The target is the bacterial ribonuclease VapC: MSDSTTVYVLDSYALLAYLGGETGEGRVKEILHETSRGNNRTLMSLINLGEVVYITERERGLAKAQEVLAIIEQLPIEILSVDRQVVLGAAHVKANYPVAYADAFAITAAQANDGVLVTGDPEFKVVKDVVRIEWIG

The starting binder is a nanobody (VHH), numbered sequentially along its chain: QVQLQESGGGLVQPGGSLRLSCAASGSIPFILRMGWYRQAPGKQRELVAAIFFTGNTNYADSVKGRFTISRDNAKNTVYLQMNSLKPEDTAVYYCTALDARFVEDYWGQGTQVTVSS

Co-folded model of the target and the binder:
Amino acid sequence: MSDSTTVYVLDSYALLAYLGGETGEGRVKEILHETSRGNNRTLMSLINLGEVVYITERERGLAKAQEVLAIIEQLPIEILSVDRQVVLGAAHVKANYPVAYADAFAITAAQANDGVLVTGDPEFKVVKDVVRIEWIG
Amino acid sequence: QVQLQESGGGLVQPGGSLRLSCAASGSIPFILRMGWYRQAPGKQRELVAAIFFTGNTNYADSVKGRFTISRDNAKNTVYLQMNSLKPEDTAVYYCTALDARFVEDYWGQGTQVTVSS
């Protein structure tokens, strides 16, 4: 792949900002628009999708969570599966950095795909030397 | 494919109120956000208010406390209640809808709001 094709990895913070119009929504919209045109790739771990779903269900109920999932399925986001190697990679990150386990999957996805992690969650500051981060918050 | 029809514009005195409506028609199962932009003569188009399918709302600072956006989810219709209108609110008001699939905004033809001094 050429160096002109950027791979972005969204964590749950970034996707929730886009869906809900929070700070950083405009930047996530730009990334997704360019993905829909084929100018970059946008990825998300299945684990972080699960976070978006449970946060939405907890805050807004099951019906809204089902709507959110249907919308996400239409977005130009490649949802990454979770196999043994992904779990072991995320476990390694969790063992070495004070991040939540689900955040370790976002970090692992970015590392594995030479991607830029898109987030506004300050917890990720501790991994700035092992993953490229684009801050939206 | 998506058509937006604005209504409710008109002429009003300063301090008055107007209620704008915008109905979306066509096959639009995936509208992420609806909202309003405005453009005064000689100025760039600016965001006025937006409402996301989550219920979250965003407002321009210049209209906070005076304008309220709301949505009828069943009808894919958005409303803008404009109170305490000022001459600087005079503009063409455009309805917008963001299609989640294409990450593209659809635009209405606009409705004129004139606040006479």
């Amino acid at each position: 792949m050429s160096d002109s094709t950027t791979v972005y990895v969204l964590d749950s913070y970034a996707l929730l900002a886009y869906l809900g119009g929070e700070t950083g929504e405009g930047r996530v919209k730009e990334i997704l628009h360019e993905t829909s045109r084929g100018n970059n790739r946008t990825l998300m771990s299945l684990i972080n999708l699960g976070e978006v779903v449970y946060i939405t269900e907890r805050e807004r109920g099951l019906a809204k969570a089902q709507e959110v999932l249907a919308i996400i399925e239409q977005l130009p986001i490649e949802i990454l599966s979770v196999d043994r190697q992904v779990v072991l990679g995320a476990a390694h990150v969790k063992a070495n950095y004070p991040v939540a386990y689900a955040d370790a999957f976002a970090i692992t996805a970015a590392q594995a795909n030479d991607g830029v992690l898109v987030t506004g969650d300050p917890e990720f500051k501790v991994v700035k030397d092992v993953v490229r981060i684009e801050w939206i918050g | 494919q998506v058509q937006l029809q604005e209504s409710g514009g008109g002429l009003v005195q300063p301090g008055g109120s107007l209620r704008l409506s915008c109905a979306a028609s066509g096959s639009i199962p995936f509208i992420l956000r609806m909202g309003w932009y405005r453009q005064a003569p000689g100025k760039q188009r600016e965001l006025v208010a937006a409402i996301f399918f989550t219920g979250n709302t965003n407002y321009a600072d210049s209209v906070k406390g005076r304008f309220t956006i709301s949505r009828d989810n069943a009808k894919n219709t958005v409303y803008l209640q404009m109170n305490s209108l000022k001459p600087e609110d005079t503009a063409v008001y455009y309805c917008t809808a963001l299609d989640a699939r294409f990450v593209e905004d659809y635009w209405g033809q606009g409705t004129q709001v004139t606040v006479s001094s």

All structures and outcomes here are computed predictions, and none has been checked by experiment.

Step 1 makes the substitution F102H in CDR3 and comes out about level with the starting design, which remains the current lead. The binder's Phe102 only grazes the target's His33 and Ser36, and histidine does the same. With so little contact, exchanging a hydrophobic ring for a smaller, polar one seems to matter little.

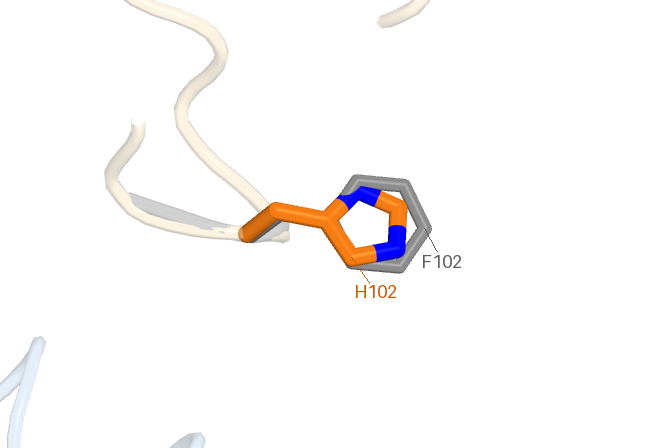
F102H, with the old side chain in gray and the new one in orange; target residues, blue in the close-ups, are too distant to be drawn here. Only one of the repeated predictions is pictured each time, with dashes for its possible hydrogen bonds; the text follows the consensus of the predictions, so the two can differ.

Step 2 combines E104Q and D105S in CDR3, and the pair is far inferior by the score. In the current lead, Asp105 forms a salt bridge with the target's Lys29, while Glu104 lies at the fringe of the target's His33. The variant has no reliable predicted placement. Removing the negative charge opposite Lys29 is a plausible cause, but the two substitutions cannot be judged separately. Both are dropped.

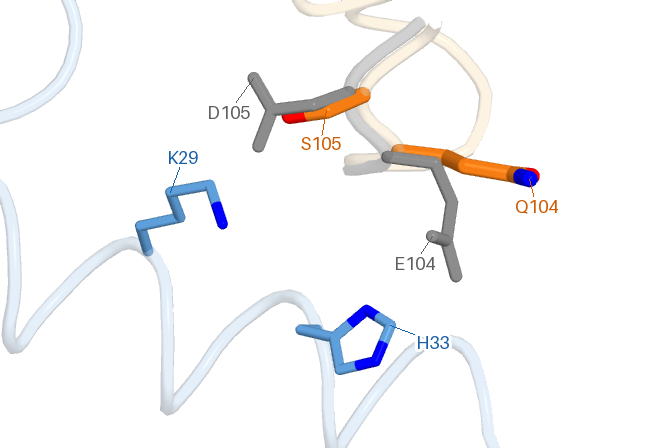
E104Q and D105S, shown with the target's Lys29 and His33.

Step 3 tries A100D, also in CDR3, which is computed to be strongly unfavorable. The binder's Ala100 makes only faint contact with the target's Ile71 and Leu75, and with aspartate the binding arrangement becomes uncertain. Those neighbors are hydrophobic, so a carboxylate here would probably shed water without finding a polar partner. Alanine stays.

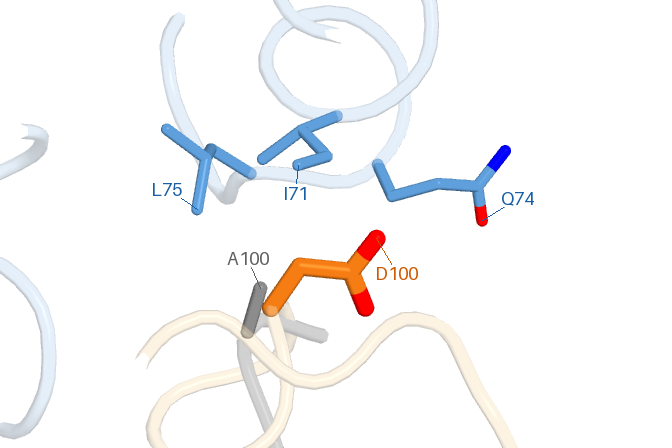
A100D laid onto the earlier design's pose, with the target's Ile71, Gln74 and Leu75.

Step 4 puts N56W into CDR2 and underperforms the current lead in silico. The binder's Asn56 rests against the target's Gly20, hydrogen-bonds to its backbone, and also hydrogen-bonds to Glu22 and Arg60. The tryptophan variant cannot be positioned with confidence. A small amide can both donate and accept hydrogen bonds, and a bulky indole is unlikely to reproduce that network, so Asn56 is kept.

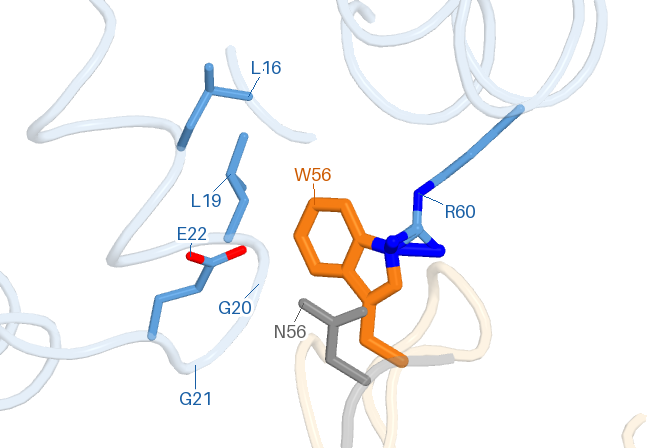
N56W among the target's Leu16, Leu19, Gly20, Gly21, Glu22 and Arg60.

Step 5, R101T in CDR3, is essentially neutral by the score. The binder's Arg101 lies against the target's Gln74, whereas the shorter threonine only brushes Gln74 and Pro76. Neither arginine's reach nor its charge appears to contribute much. With nothing gained, the current lead is unchanged.

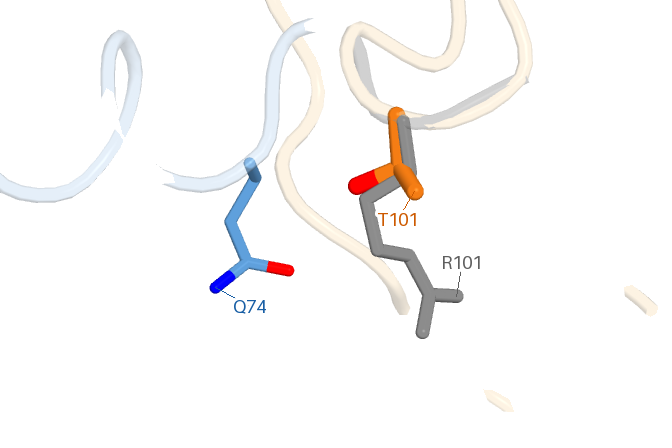
R101T beside the target's Gln74.

Step 6 introduces F53W in CDR2 and performs about the same in silico. The binder's Phe53 sits against the target's Leu19, Lys64, Val68 and Ile71, and its backbone hydrogen-bonds to Lys64. Tryptophan keeps that bond and the contacts with Lys64, Val68 and Ile71. It also reaches Glu67 and trades packing against Leu19 for a hydrogen bond to that residue's backbone. The site seems to have room for a larger ring without rewarding it, and the substitution is not adopted.

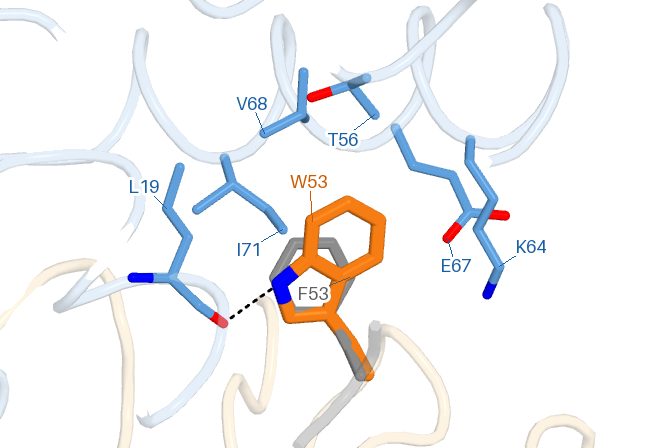
F53W with the target's Leu19, Thr56, Lys64, Glu67, Val68 and Ile71.

Step 7 makes L98I in CDR3, and the result is inferior by a wide margin in the score. The binder's Leu98 leans on the target's Lys29, whose long aliphatic stem can serve as a hydrophobic surface. With isoleucine, no dependable complex emerges. The two side chains are isomers, so shape is the likely issue: branching next to the backbone may spoil the fit or disturb the loop. Leucine stays.

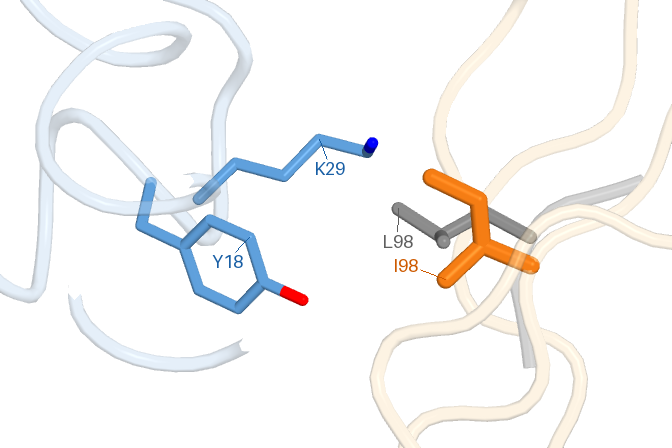
L98I near the target's Tyr18 and Lys29.

Step 8 tries L98Y at the same position, which is computed to be unfavorable. In place of leucine's contact with the target's Lys29, the prediction leaves the docking unresolved. Since both an isomer and a larger aromatic residue fare worse, this position appears to depend on leucine's particular shape. The current lead stands.

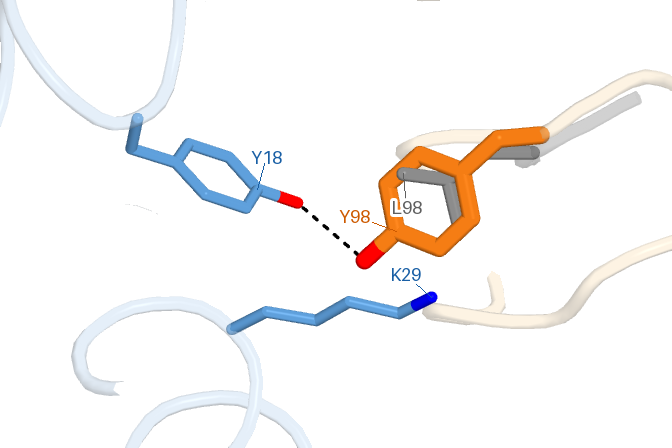
L98Y near the target's Tyr18 and Lys29.

Step 9 pairs T54S with N58L in CDR2 and underperforms heavily in silico. In the current lead, Thr54 touches the target's Gly20 and uses its own backbone to hydrogen-bond to Arg60, while Asn58 hydrogen-bonds to the backbone of the target's Gly21. The variant's position on the target is uncertain. Serine lacks threonine's methyl group and leucine's side chain cannot hydrogen-bond, so either could be responsible. Neither is carried forward.

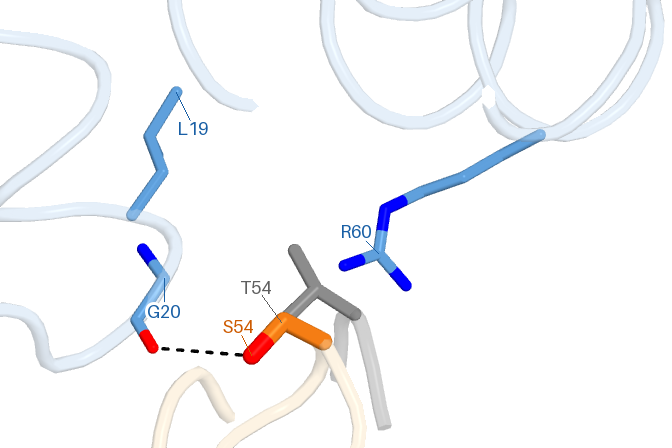
T54S with the target's Leu19, Gly20 and Arg60.

Step 10 reverses a charge in CDR1 with R33E, and the variant is inferior by the score. The binder's Arg33 is only loosely in contact with the target's Glu25 and Lys29, and the glutamate version yields no trustworthy arrangement. Although glutamate might have paired with Lys29, repulsion from Glu25 may outweigh that attraction. Arginine is retained.

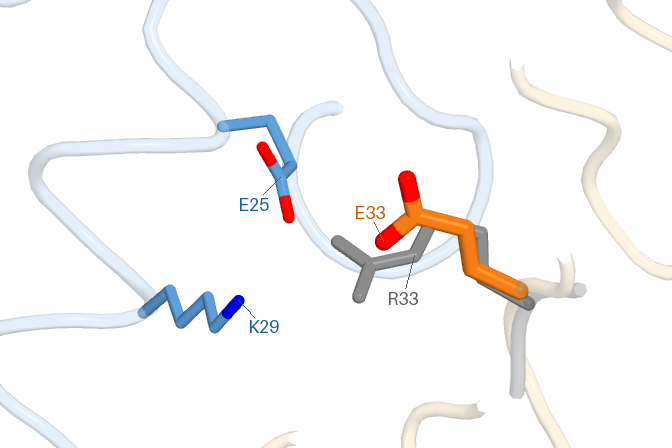
R33E with the target's Glu25 and Lys29.

Step 11 combines F52R in CDR2 with F102H in CDR3 and is computed to be unfavorable. The binder's Phe52 covers the target's Gly20, Gly21 and Glu25, while Phe102 is marginal to the interface. The variant is not placed reliably. Because F102H alone was neutral, F52R is the likelier cause. Glycines leave the backbone exposed, and a flat ring probably covers it better than a flexible, charged chain does. Both substitutions are discarded.

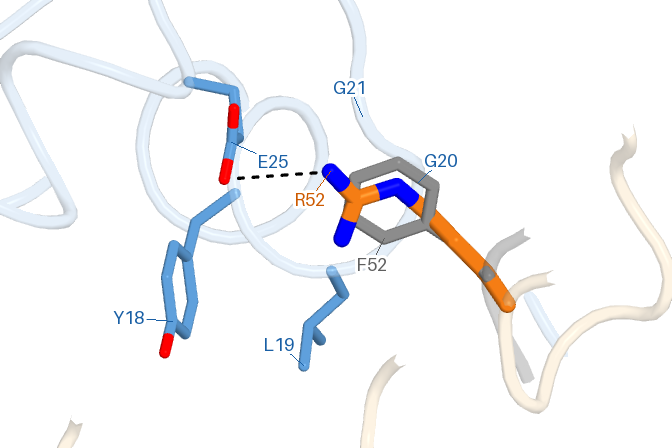
F52R with the target's Tyr18, Leu19, Gly20, Gly21 and Glu25.

Step 12 tests L32F in CDR1, which proves far inferior by the score. The binder's Leu32 nestles against the target's Tyr18 and Leu19, but with phenylalanine the prediction finds no convincing way to dock. The side chain is still hydrophobic, which suggests that the rigid ring is too large or poorly shaped for this space. The current lead is retained.

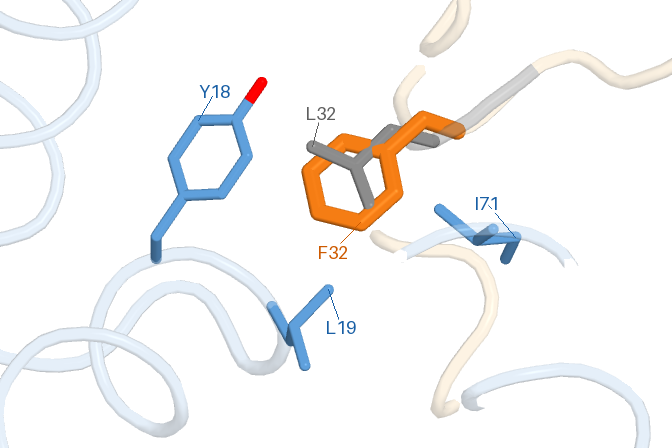
L32F with the target's Tyr18, Leu19 and Ile71.

Step 13, V103T in CDR3, is computed to be highly unfavorable. The binder's Val103 fits among the target's Lys29, Leu32, His33 and Pro76, and the threonine variant has no well-defined binding mode. Threonine has nearly valine's shape, with a hydroxyl in place of a methyl. The likely penalty is therefore the burial of a polar group at a site that prefers hydrocarbon. Valine stays.

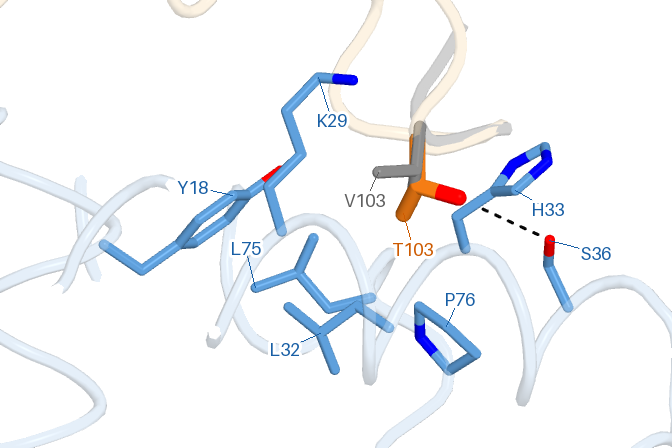
V103T with the target's Tyr18, Lys29, Leu32, His33, Ser36, Leu75 and Pro76.

Step 14 makes L32I in CDR1 and outperforms the current lead in silico by a large margin. Where the binder's Leu32 met the target's Tyr18 and Leu19, isoleucine meets Tyr18 and Ile71. Elsewhere, the binder's Arg33 gains a salt bridge with the target's Glu25, and its Phe53 comes against Glu67. Taken with the phenylalanine result, this suggests that a compact side chain branched near the backbone lets the surrounding loops seat better. The L32I variant becomes the current lead.

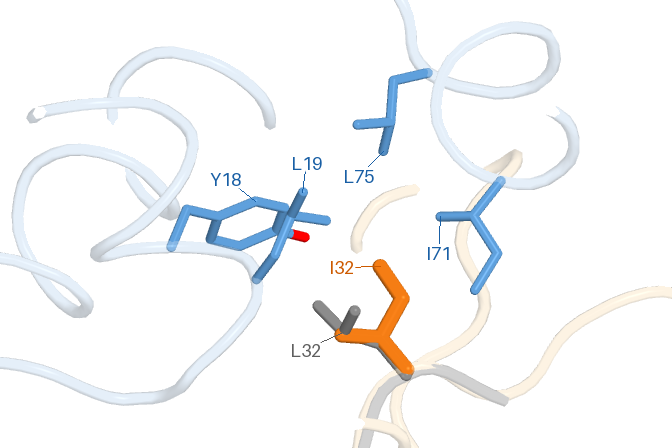
L32I with the target's Tyr18, Leu19, Ile71 and Leu75.

Step 15 adds F52N in CDR2 and underperforms the current lead sharply in silico. The binder's Phe52 spans the target's Gly20, Gly21 and Glu25. Asparagine still touches Gly20 and gains a hydrogen bond to the backbone of Leu19, but it no longer reaches Gly21 or Glu25. The new bond apparently cannot make up for the broad coverage of a ring, in keeping with the arginine result. It is not kept.

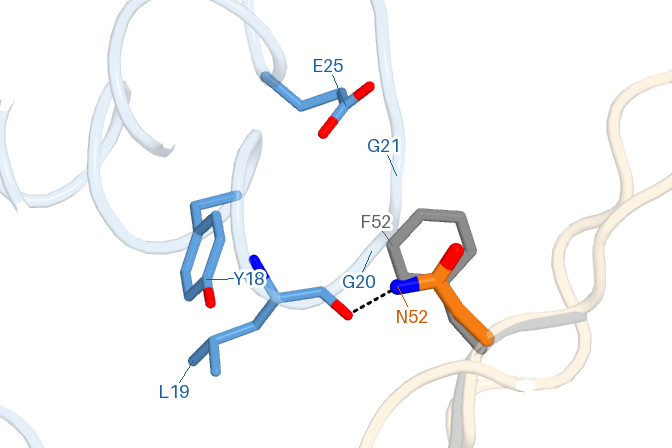
F52N with the target's Tyr18, Leu19, Gly20, Gly21 and Glu25.

Step 16 introduces F102T in CDR3, and this design is superior by the score. In the current lead, Phe102 hydrogen-bonds through its backbone to the target's Ser36, and threonine preserves that bond. The binder's Glu104 gains a hydrogen bond to the target's His33, while Val103 loses its backbone bond to His33 and Ile32 loses contact with the target's Ile71. These mixed changes do not clearly explain the gain. Since histidine was neutral here, replacing the ring with a small, branched residue may be what suits the loop. F102T joins L32I in the current lead.

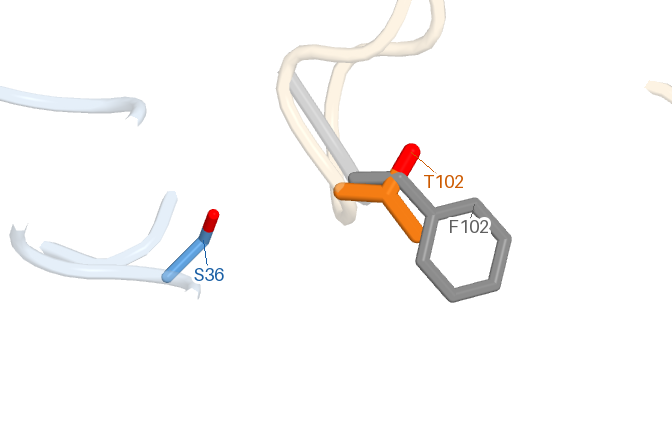
F102T beside the target's Ser36.

Step 17 tries N56Y in CDR2, which is computed to be very unfavorable. Tyrosine lies against the target's Gly20 and Glu22 but makes none of asparagine's hydrogen bonds to Gly20, Glu22 and Arg60. The binder's Asn58 also loses its bond to the backbone of the target's Gly21. As with tryptophan, aromatic bulk seems a poor exchange for a well-placed polar network. Asn56 remains.

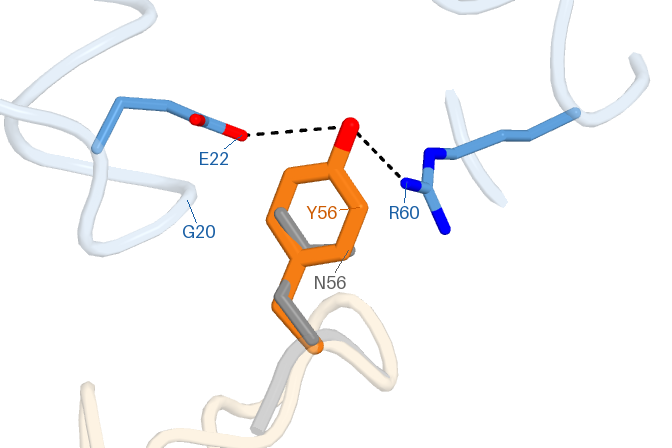
N56Y with the target's Gly20, Glu22 and Arg60.

Step 18 combines F52Y and F53V in CDR2, and together they outperform the current lead in silico. Tyr52 keeps phenylalanine's coverage of the target's Gly20, Gly21 and Glu25, extends it to Leu19 and adds a hydrogen bond to Glu25. Val53, though smaller than phenylalanine, retains the contacts with the target's Leu19, Glu67, Val68 and Ile71 and the backbone bond to Lys64. The binder's Thr54 now touches the target's Leu19 and hydrogen-bonds to its backbone, and framework residue Asn73 gains a hydrogen bond to the target's Glu67. The added hydroxyl may help, as may closer seating of the loop, but neither substitution was tested alone. Both are carried forward.

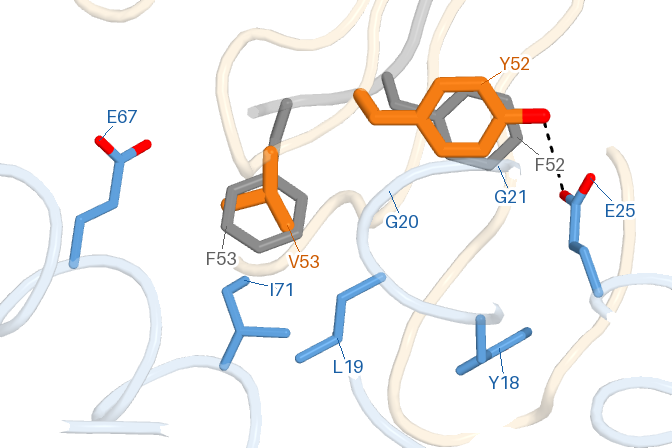
F52Y and F53V with the target's Tyr18, Leu19, Gly20, Gly21, Glu25, Glu67 and Ile71.

The best design overall carries L32I, F52Y, F53V and F102T. It is far superior to the starting nanobody by the score, and its interface is predicted with confidence.

Its sequence is: QVQLQESGGGLVQPGGSLRLSCAASGSIPFIIRMGWYRQAPGKQRELVAAIYVTGNTNYADSVKGRFTISRDNAKNTVYLQMNSLKPEDTAVYYCTALDARTVEDYWGQGTQVTVSS

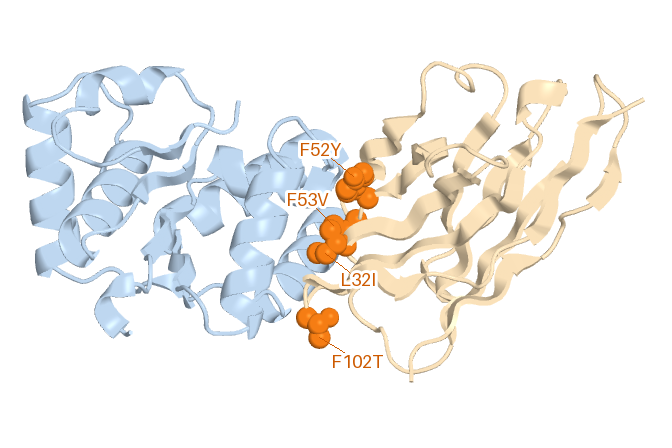
The final complex, with the target in pale blue, the binder in pale orange and the side chains that differ from the start as orange spheres.

On this target, the predictions favor hydrophobic side chains of carefully matched shape against the helices. These include the binder's Ile32 against the target's Tyr18, Leu98 against Tyr18 and Lys29, and Val103 among Lys29, Leu32, His33 and Pro76. The binder's Phe30, never varied, covers the target's Ala70, Ile71 and Gln74. Binder position 53, facing the target's Leu19, Val68 and Ile71, appears to accept hydrophobic residues of several sizes.

Around the target's Gly20 and Gly21, the predictions favor an aromatic ring at binder position 52 and small polar residues beside it, particularly Asn56, with Thr54 and Asn58 supported only as a pair. They also favor complementary charges, with the binder's Arg33 opposite Glu25 and, less certainly, its Asp105 opposite Lys29. At the edge of the interface, binder position 101 tolerates a shorter residue and position 102 does best with threonine among those tried.

In the binder, the predictions argue against large rings at 32, 56 and 98, isoleucine at 98, loss of the ring at 52, negative charge at 33 or 100, and a hydroxyl at 103. Even conservative substitutions need checking one position at a time, since the same leucine-to-isoleucine change is computed to be strongly favorable at 32 and strongly unfavorable at 98.